Nanobody mutations against a Parabacteroides DUF4248 domain-containing protein

Target, the DUF4248 domain-containing protein: MKPTTYSMKELSAMYFPHSSIRSAGVQLKRWFVYNKPLMQALTDAGYYNGQKILTPKQVTLVFDYLGEP

Starting nanobody, numbered sequentially along the chain: QVQLQESGGGLVQAGGSLRLSCTASGRTDIIVSVGWFRQAPGKDREFVAAISFVRGRTDNAGSVKGRFTISRDNAKNTVYLQMNSLKPEDTAVYYCAAGFTSLTRKEEDYEYWGQGTQVTVSS

Computed backbone of the complex, before any changes:
């Protein structure tokens, strides 16, 4: 898996391929909120509520905590 | 707030099979992974197997590799542990646990725990 940027929509669809885009987005954000170490690491890397495109560092953090989709 | 309930334990002869179930209720949409742990009398609780809800990846402890299979039924909010070729050494209380992180063998990474189900394997 190459390090890269992904939008929240892209990541959500990768994690929840059988859900609508809206449902997948809600669910991924829910996973962020309940994984406190992940949310802290993302915030330290500049993540903010409403962010639409994640940096490569932020994507790497998501994959490290939730597993690669 | 997630509640987990194990079932399927019991008494079985060596060489036999059992299937354990772990049924989740409450906020089940927050769960990323489920693991099974076991504790024999007088011993520390040990990792048995885990399944990630991301792509269904699994991890099994070496002591149960090839004999136990963890699987998931999303429609029933249930994770199963199929235990084949049971040995007296498998006798323990089996716990399911749910967490927010990908596959891990560490107990501290699991936030919610069931009450446990007894598995007894007689020779």
């Amino acid at each position: 898996m190459k390090p890269t940027t992904y939008s929240m929509k892209e990541l959500s669809a990768m994690y929840f391929p059988h859900s609508s885009i809206r449902s997948a987005g809600v669910q991924l954000k829910r996973w962020f909120v309940y994984n406190k170490p992940l949310m802290q690491a993302l915030t330290d890397a500049g993540y903010y509520n409403g962010q639409k495109i994640l940096t490569p560092k932020q994507v790497t953090l998501v994959f490290d905590y939730l597993g690669e989709p | 707030q997630v509640q987990l309930q194990e079932s399927g334990g019991g008494l079985v002869q060596a060489g036999g099979s059992l299937r354990l179930s772990c049924t989740a209720s409450g906020r089940t949409d927050i769960i990323v992974s489920v693991g099974w742990f076991r504790q024999a009398p007088g011993k520390d609780r040990e990792f048995v197997a885990a399944i990630s809800f991301v792509r269904g990846r699994t991890d099994n402890a070496g002591s149960v590799k090839g004999r136990f299979t963890i699987s998931r039924d999303n429609a029933k909010n249930t994770v199963y542990l199929q235990m084949n070729s049971l040995k007296p050494e498998d006798t323990a209380v089996y716990y399911c646990a749910a967490g927010f992180t990908s596959l891990t063998r560490k107990e501290e990474d699991y936030e919610y725990w069931g009450q446990g189900t007894q598995v007894t394997v007689s020779s």

All structures and binding effects here are computed predictions, not measurements.

1. Does R57T make the nanobody a weaker binder of the target? Yes, it is predicted to be weaker. In CDR2, R57 hydrogen bonds to the backbone of target E68. Threonine, probably too short to reach, makes no lasting contact. New packing of binder V54 against target P69 does not compensate, so R57 stays.

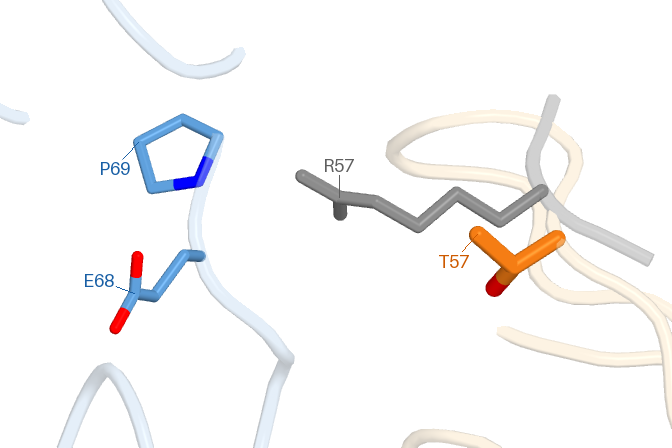
R57T beside target E68 and P69, with the old side chain in gray, the new one in orange and target residues in blue. The close-ups each come from a single predicted structure, whose polar contacts are dashed; the text follows the consensus of the predictions, so the two can differ.

2. Is F100I likely to improve, impair or maintain binding? It likely impairs it. In CDR3, F100 lies against target Y34 and N35, and its backbone hydrogen bonds to N35. Isoleucine keeps the N35 contacts but loses Y34. Binder V54 gains contact with target P69, while binder T101 loses its hydrogen bond to N35. The mutation is dropped.

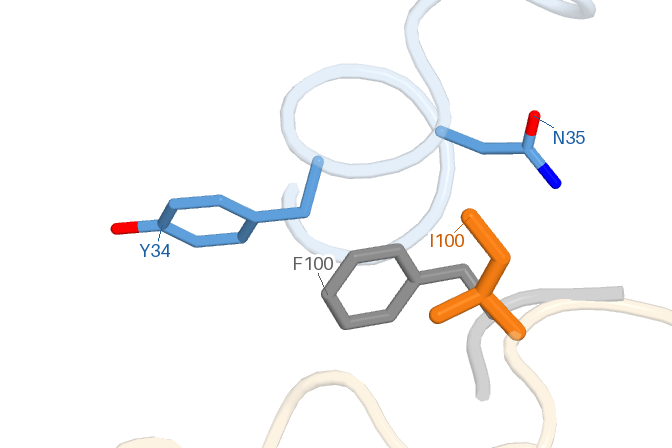
F100I with target Y34 and N35.

3. How does predicted affinity change with F100T? It holds about steady. Threonine retains only the backbone hydrogen bond to target N35. This time binder T101 keeps its N35 bond and adds one to the backbone of target Y65, and binder V54 again meets target P69. The bonding of T101 may explain why threonine fares better than isoleucine. The starting nanobody remains the best design so far.

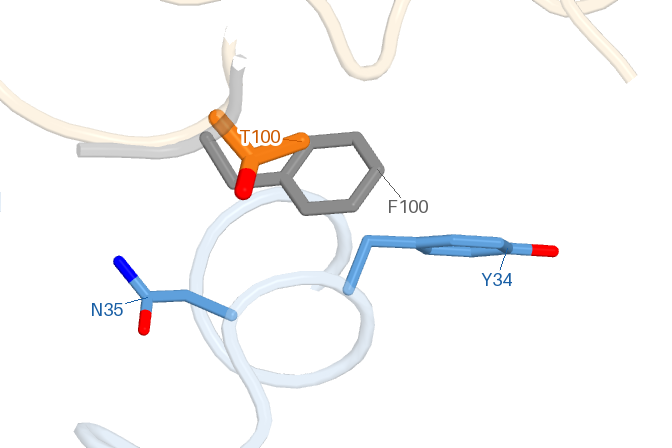
F100T with target Y34 and N35.

4. Might the S33A mutant be expected to bind more poorly? No, it should bind better. Neither serine nor alanine makes a stable target contact at this CDR1 position, so the contacts do not explain the gain. An effect on the loop's shape is possible. S33A is carried forward.

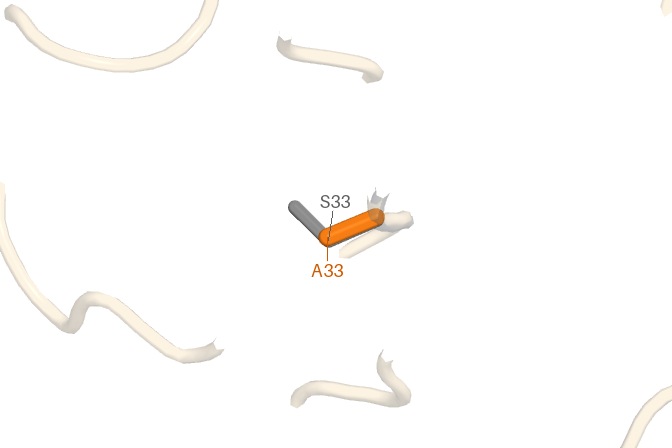
S33A, with no target residue near enough to draw.

5. What does R57K/S102F do to predicted binding? It impairs it greatly. The mutant cannot be placed reliably on the target. Previously, R57 bonded to the backbone of target E68, while S102 in CDR3 made a backbone-to-backbone hydrogen bond with target Y65 and rested against L66. A phenyl ring may crowd that close approach, or lysine may be a poor substitute for arginine. The two effects cannot be separated, and neither mutation is kept.

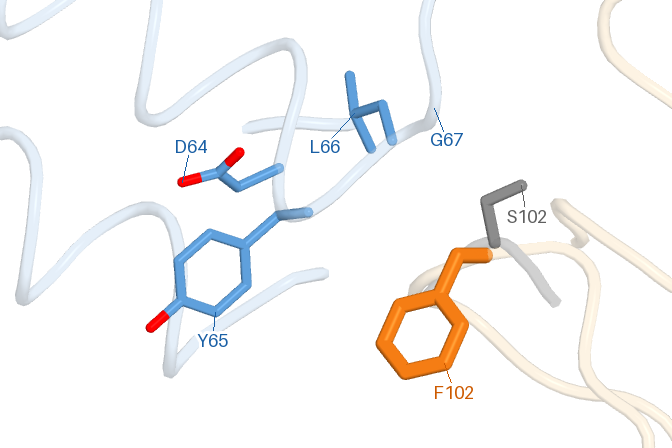
S102F with target D64, Y65, L66 and G67.

6. Does V54L weaken binding? Yes, it is predicted to be far weaker. V54 in CDR2 sits against two aromatic residues on the target's helices, Y15 and W31. With leucine, no dependable binding arrangement emerges. Both side chains are hydrophobic, which suggests that this site is sensitive to size and branching. V54 stays.

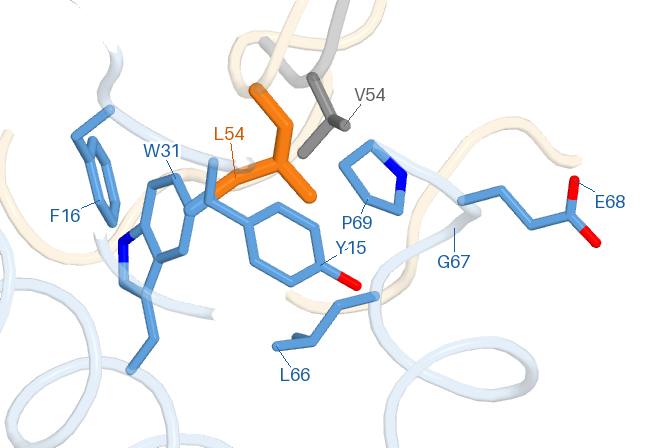
V54L amid target Y15, F16, W31 and L66 through P69.

7. Would F53V improve, impair or maintain binding? It likely improves it. F53 in CDR2 has no steady contact with the target, whereas valine packs against target W31. The smaller side chain seems to fit beside the tryptophan ring, and the design gains even though binder V32 loses a contact with target L66. The best design so far now carries S33A/F53V.

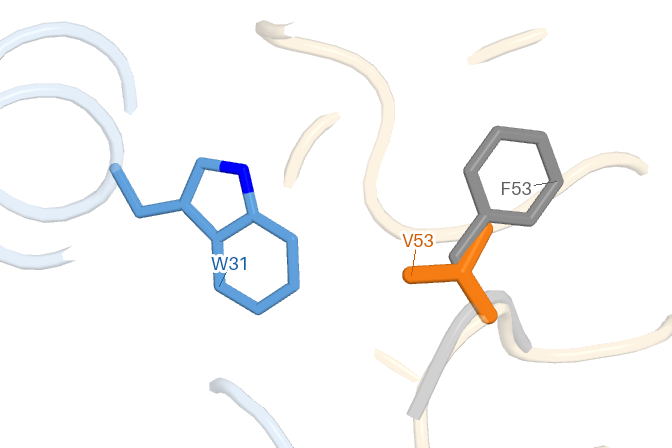
F53V next to target W31.

8. What happens to predicted affinity with S52G/R55G? It falls sharply. Position 52 in CDR2 makes no lasting contact either way. R55, however, lay against target P69 and hydrogen bonded to its backbone, and glycine only grazes E68 and P69. Binder R57 also loses its bond to target E68, although binder V32 regains target L66. Two glycines may loosen the loop as well as strip away contacts. Both are discarded.

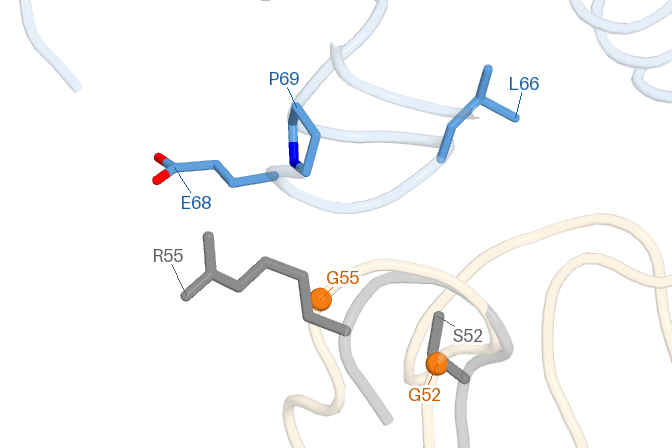
S52G/R55G with target L66, E68 and P69.

9. Should V32S/V54S be expected to bind more poorly? Yes, much poorer binding is expected. V32 in CDR1 and V54 in CDR2 both contact target W31, and V54 also meets target Y15. The double serine mutant yields no trustworthy complex. Small polar groups probably cover these aromatic rings badly, though the share of each mutation is unknown. Both valines stay.

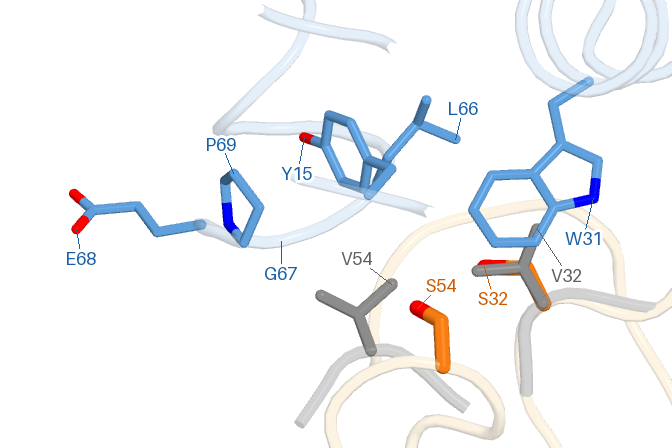
V32S/V54S laid onto the earlier design's pose, with target Y15, W31 and L66 through P69.

10. What is the predicted effect of F100H/K106R on binding? It improves it. Like phenylalanine, histidine offers a flat ring that lies against target Y34 and N35, and the backbone bond to N35 persists. Its polarity may suit the asparagine. Position 106, also in CDR3, has no stable target contact before or after. The unchanged contacts do not explain the gain or credit either mutation. Both join S33A/F53V in the best design so far.

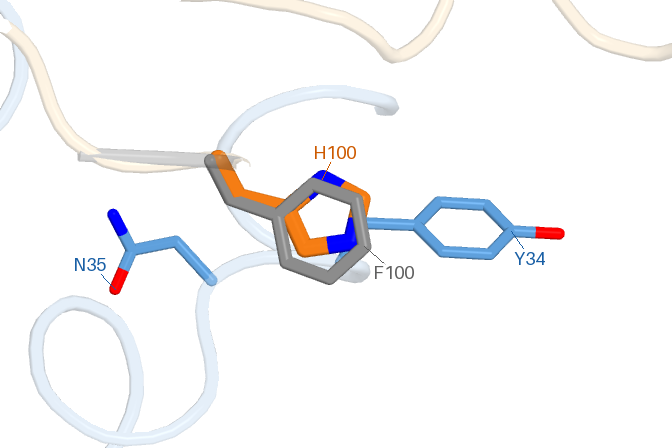
F100H with target Y34 and N35.

11. Does I30Y/R55V make the nanobody a weaker binder? Yes, far weaker by prediction. Binder I30 in CDR1 had rested against target R30 and Y34, and binder R55 against target P69. The mutant has no reliable modelled position. Tyrosine could be too bulky for the helix surface, or valine too short to replace arginine. Neither is kept.

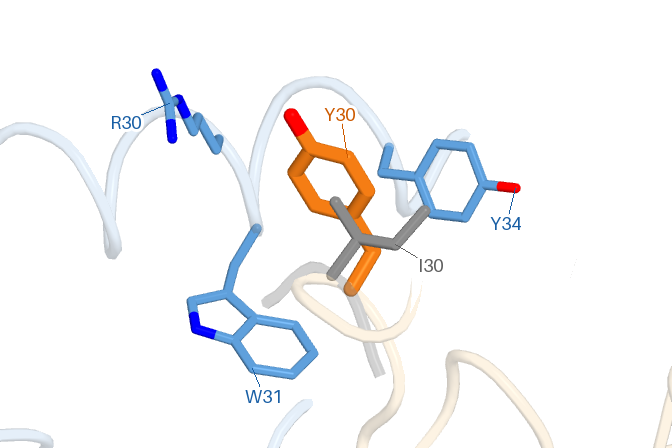
I30Y with target R30, W31 and Y34.

12. Is R55S likely to improve, impair or maintain binding? It likely impairs it severely. In the best design so far, R55 packs against target P69, and with serine no convincing complex forms in the model. This single mutation shows that position 55 matters in itself, perhaps because arginine's long side chain covers the end of the target's loop. R55 is retained.

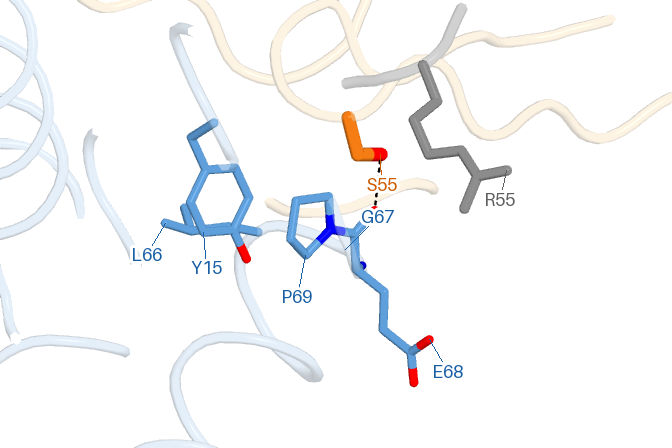
R55S with target Y15 and L66 through P69.

13. How does predicted affinity respond to D29N/V54M? It falls steeply. D29 in CDR1 forms a salt bridge with target R30 and hydrogen bonds involving the backbone with target Q27 and W31. Asparagine removes the charge, while methionine puts a longer chain where V54 met target Y15 and W31. The mutant's placement is too uncertain to give new contacts, and either mutation could be responsible. Both are dropped.

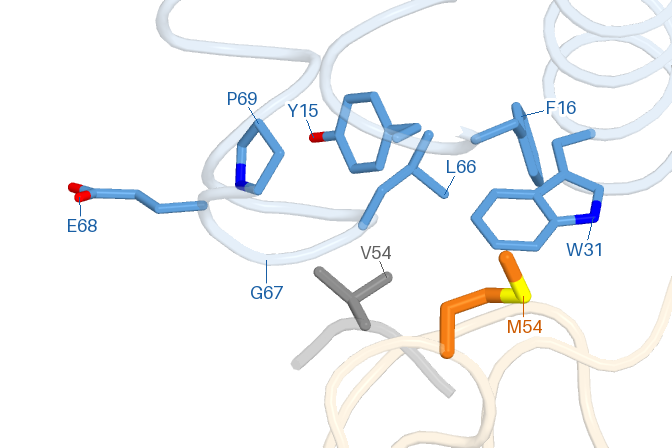
V54M laid onto the earlier design's pose, with target Y15, F16, W31 and L66 through P69.

14. Might D29T/V53I be expected to bind more poorly? Yes, far poorer binding is expected. T29 keeps the backbone hydrogen bond with target W31 but loses the bond with target Q27 and the salt bridge to target R30. I53, only one carbon larger than valine, no longer holds against W31. Contacts thus disappear in both CDR1 and CDR2, and the pair is not kept.

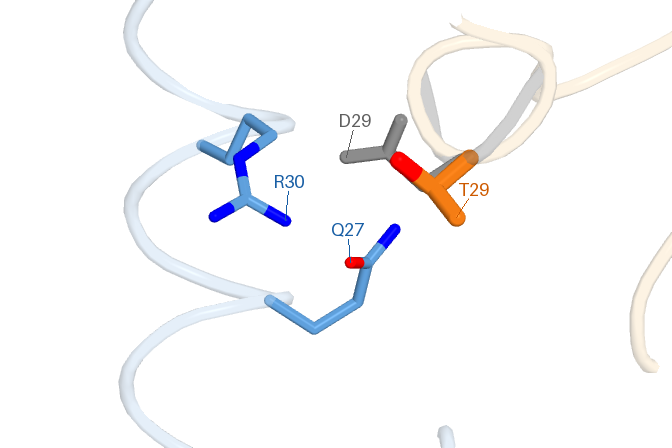
D29T with target Q27 and R30.

15. What does I31V do to predicted binding? It has little or no effect. Binder I31 in CDR1 only brushes target W31, and valine does the same. Removing one carbon at the edge of the interface apparently costs little. With no clear gain, I31 stays.

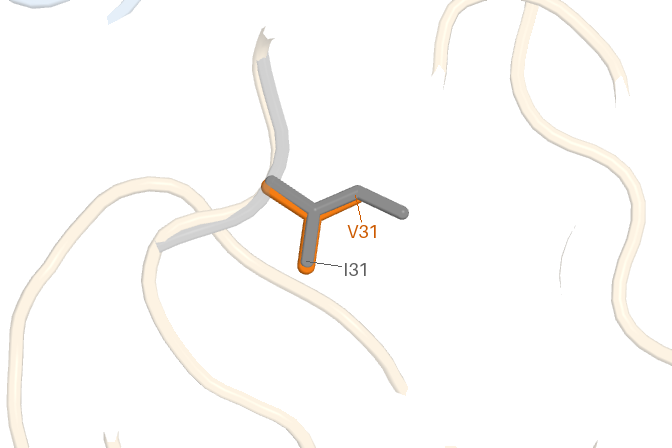
I31V, with no target residue close enough to be shown.

16. Does R57G weaken binding? Yes, it is predicted to be weaker. R57 now both lies against target E68 and hydrogen bonds to its backbone, while glycine makes no lasting contact. As with threonine earlier, the loss suggests that a long hydrogen bond donor is useful here. R57 is kept.

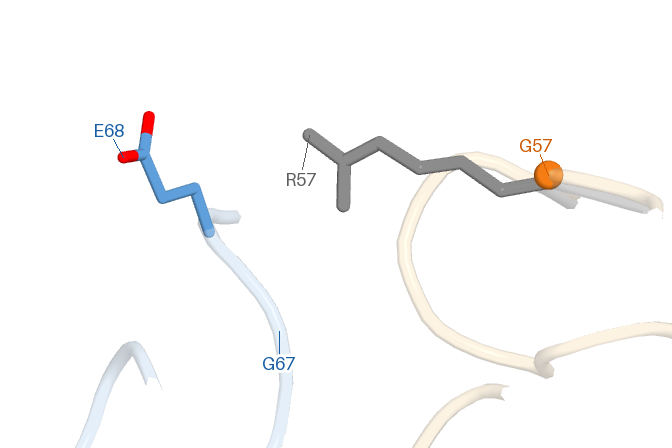
R57G with target G67 and E68.

17. Would D29Y/I30L improve, impair or maintain binding? It likely impairs it. Y29 preserves the backbone hydrogen bonds with target Q27 and W31, but packs against target R30 in place of the salt bridge. L30 still touches target Y34 but loses R30. A ring against the arginine may partly replace the charge pairing, though neither mutation is tested alone. Both are set aside.

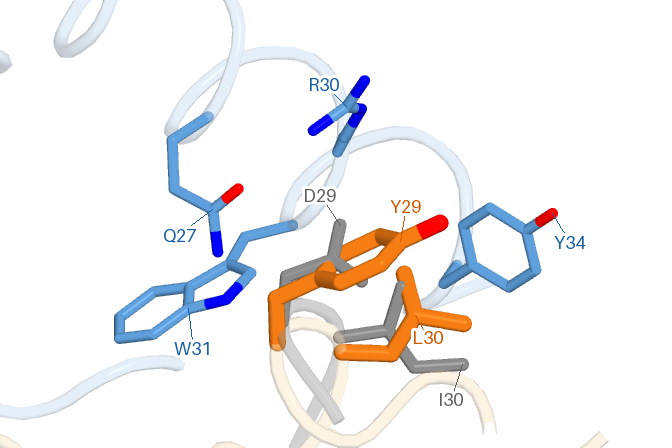
D29Y/I30L with target Q27, R30, W31 and Y34.

18. How does predicted affinity change with H100F/E111D? It drops a long way. H100 had contacted target Y34 and N35, while E111 in CDR3 had no steady target contact, and the mutant cannot be positioned with confidence. Phenylalanine made the same contacts as histidine in earlier designs, so contacts do not explain the drop. E111D might disturb the loop, but its effect is not isolated. Neither mutation is adopted.

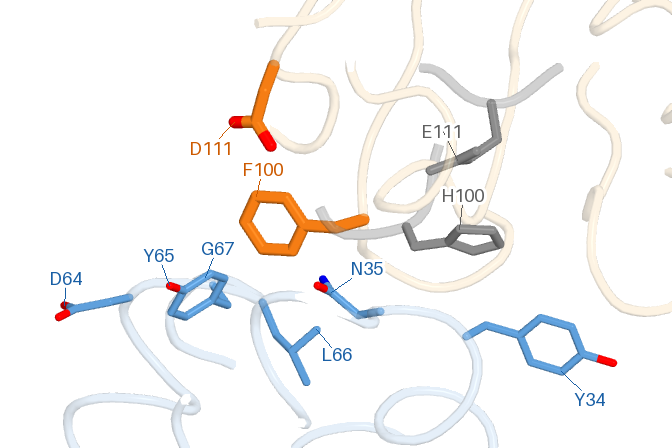
H100F/E111D with target Y34, N35 and D64 through G67.

19. Should R55L be expected to bind more poorly? Yes, poorer binding is expected. Leucine keeps arginine's contact with target P69 and adds target Y15 and G67. However, binder V53 loses target W31 and binder V54 loses Y15. Leucine seems to gain its contacts at its neighbours' expense, so R55 stays.

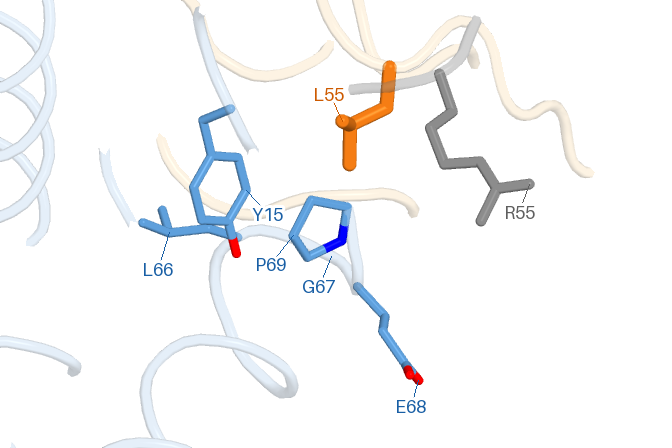
R55L with target Y15 and L66 through P69.

The best design overall is S33A/F53V/F100H/K106R. It is predicted to bind far better than the starting nanobody, and its interface is modelled with confidence.

Its sequence is: QVQLQESGGGLVQAGGSLRLSCTASGRTDIIVAVGWFRQAPGKDREFVAAISVVRGRTDNAGSVKGRFTISRDNAKNTVYLQMNSLKPEDTAVYYCAAGHTSLTRREEDYEYWGQGTQVTVSS

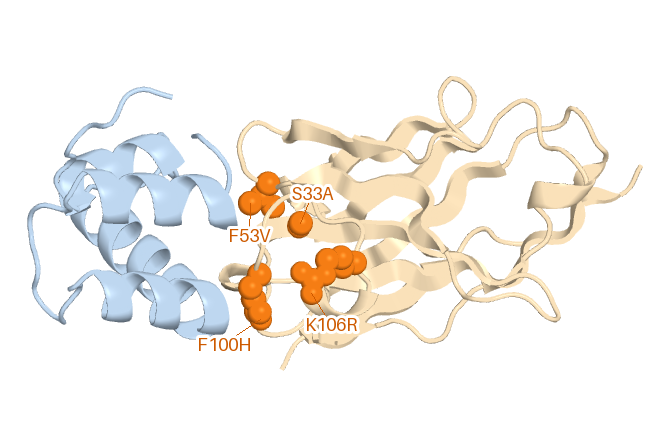
The final complex, with the target in pale blue, the nanobody in pale orange and side chains that differ from the start as orange spheres.

On this target, the predictions favor compact hydrophobic side chains around W31 and Y15, supplied by binder V32, V53 and V54. Valine beats phenylalanine at 53 and leucine at 54. Along the target's helix, they favor an acidic residue at binder position 29 to pair with target R30, and isoleucine at binder position 30 against target R30 and Y34, although these positions were only changed in double mutants.

At the target's terminal loop, the predictions favor long arginines at binder positions 55 and 57, reaching P69 and E68. In CDR3, the preferred design places H100 against target Y34 and N35, with T101 and S102 hydrogen bonding to target N35 and Y65. Threonine is tolerated at 100, so a ring is not essential. Alanine is favored at binder position 33 without a steady target contact, and R106 comes only as H100's partner.

The predictions argue against shortening either CDR2 arginine, enlarging V54 or using isoleucine at 100. Less directly, they also count against making the valines polar, removing the charge of D29 or adding bulk at binder position 102.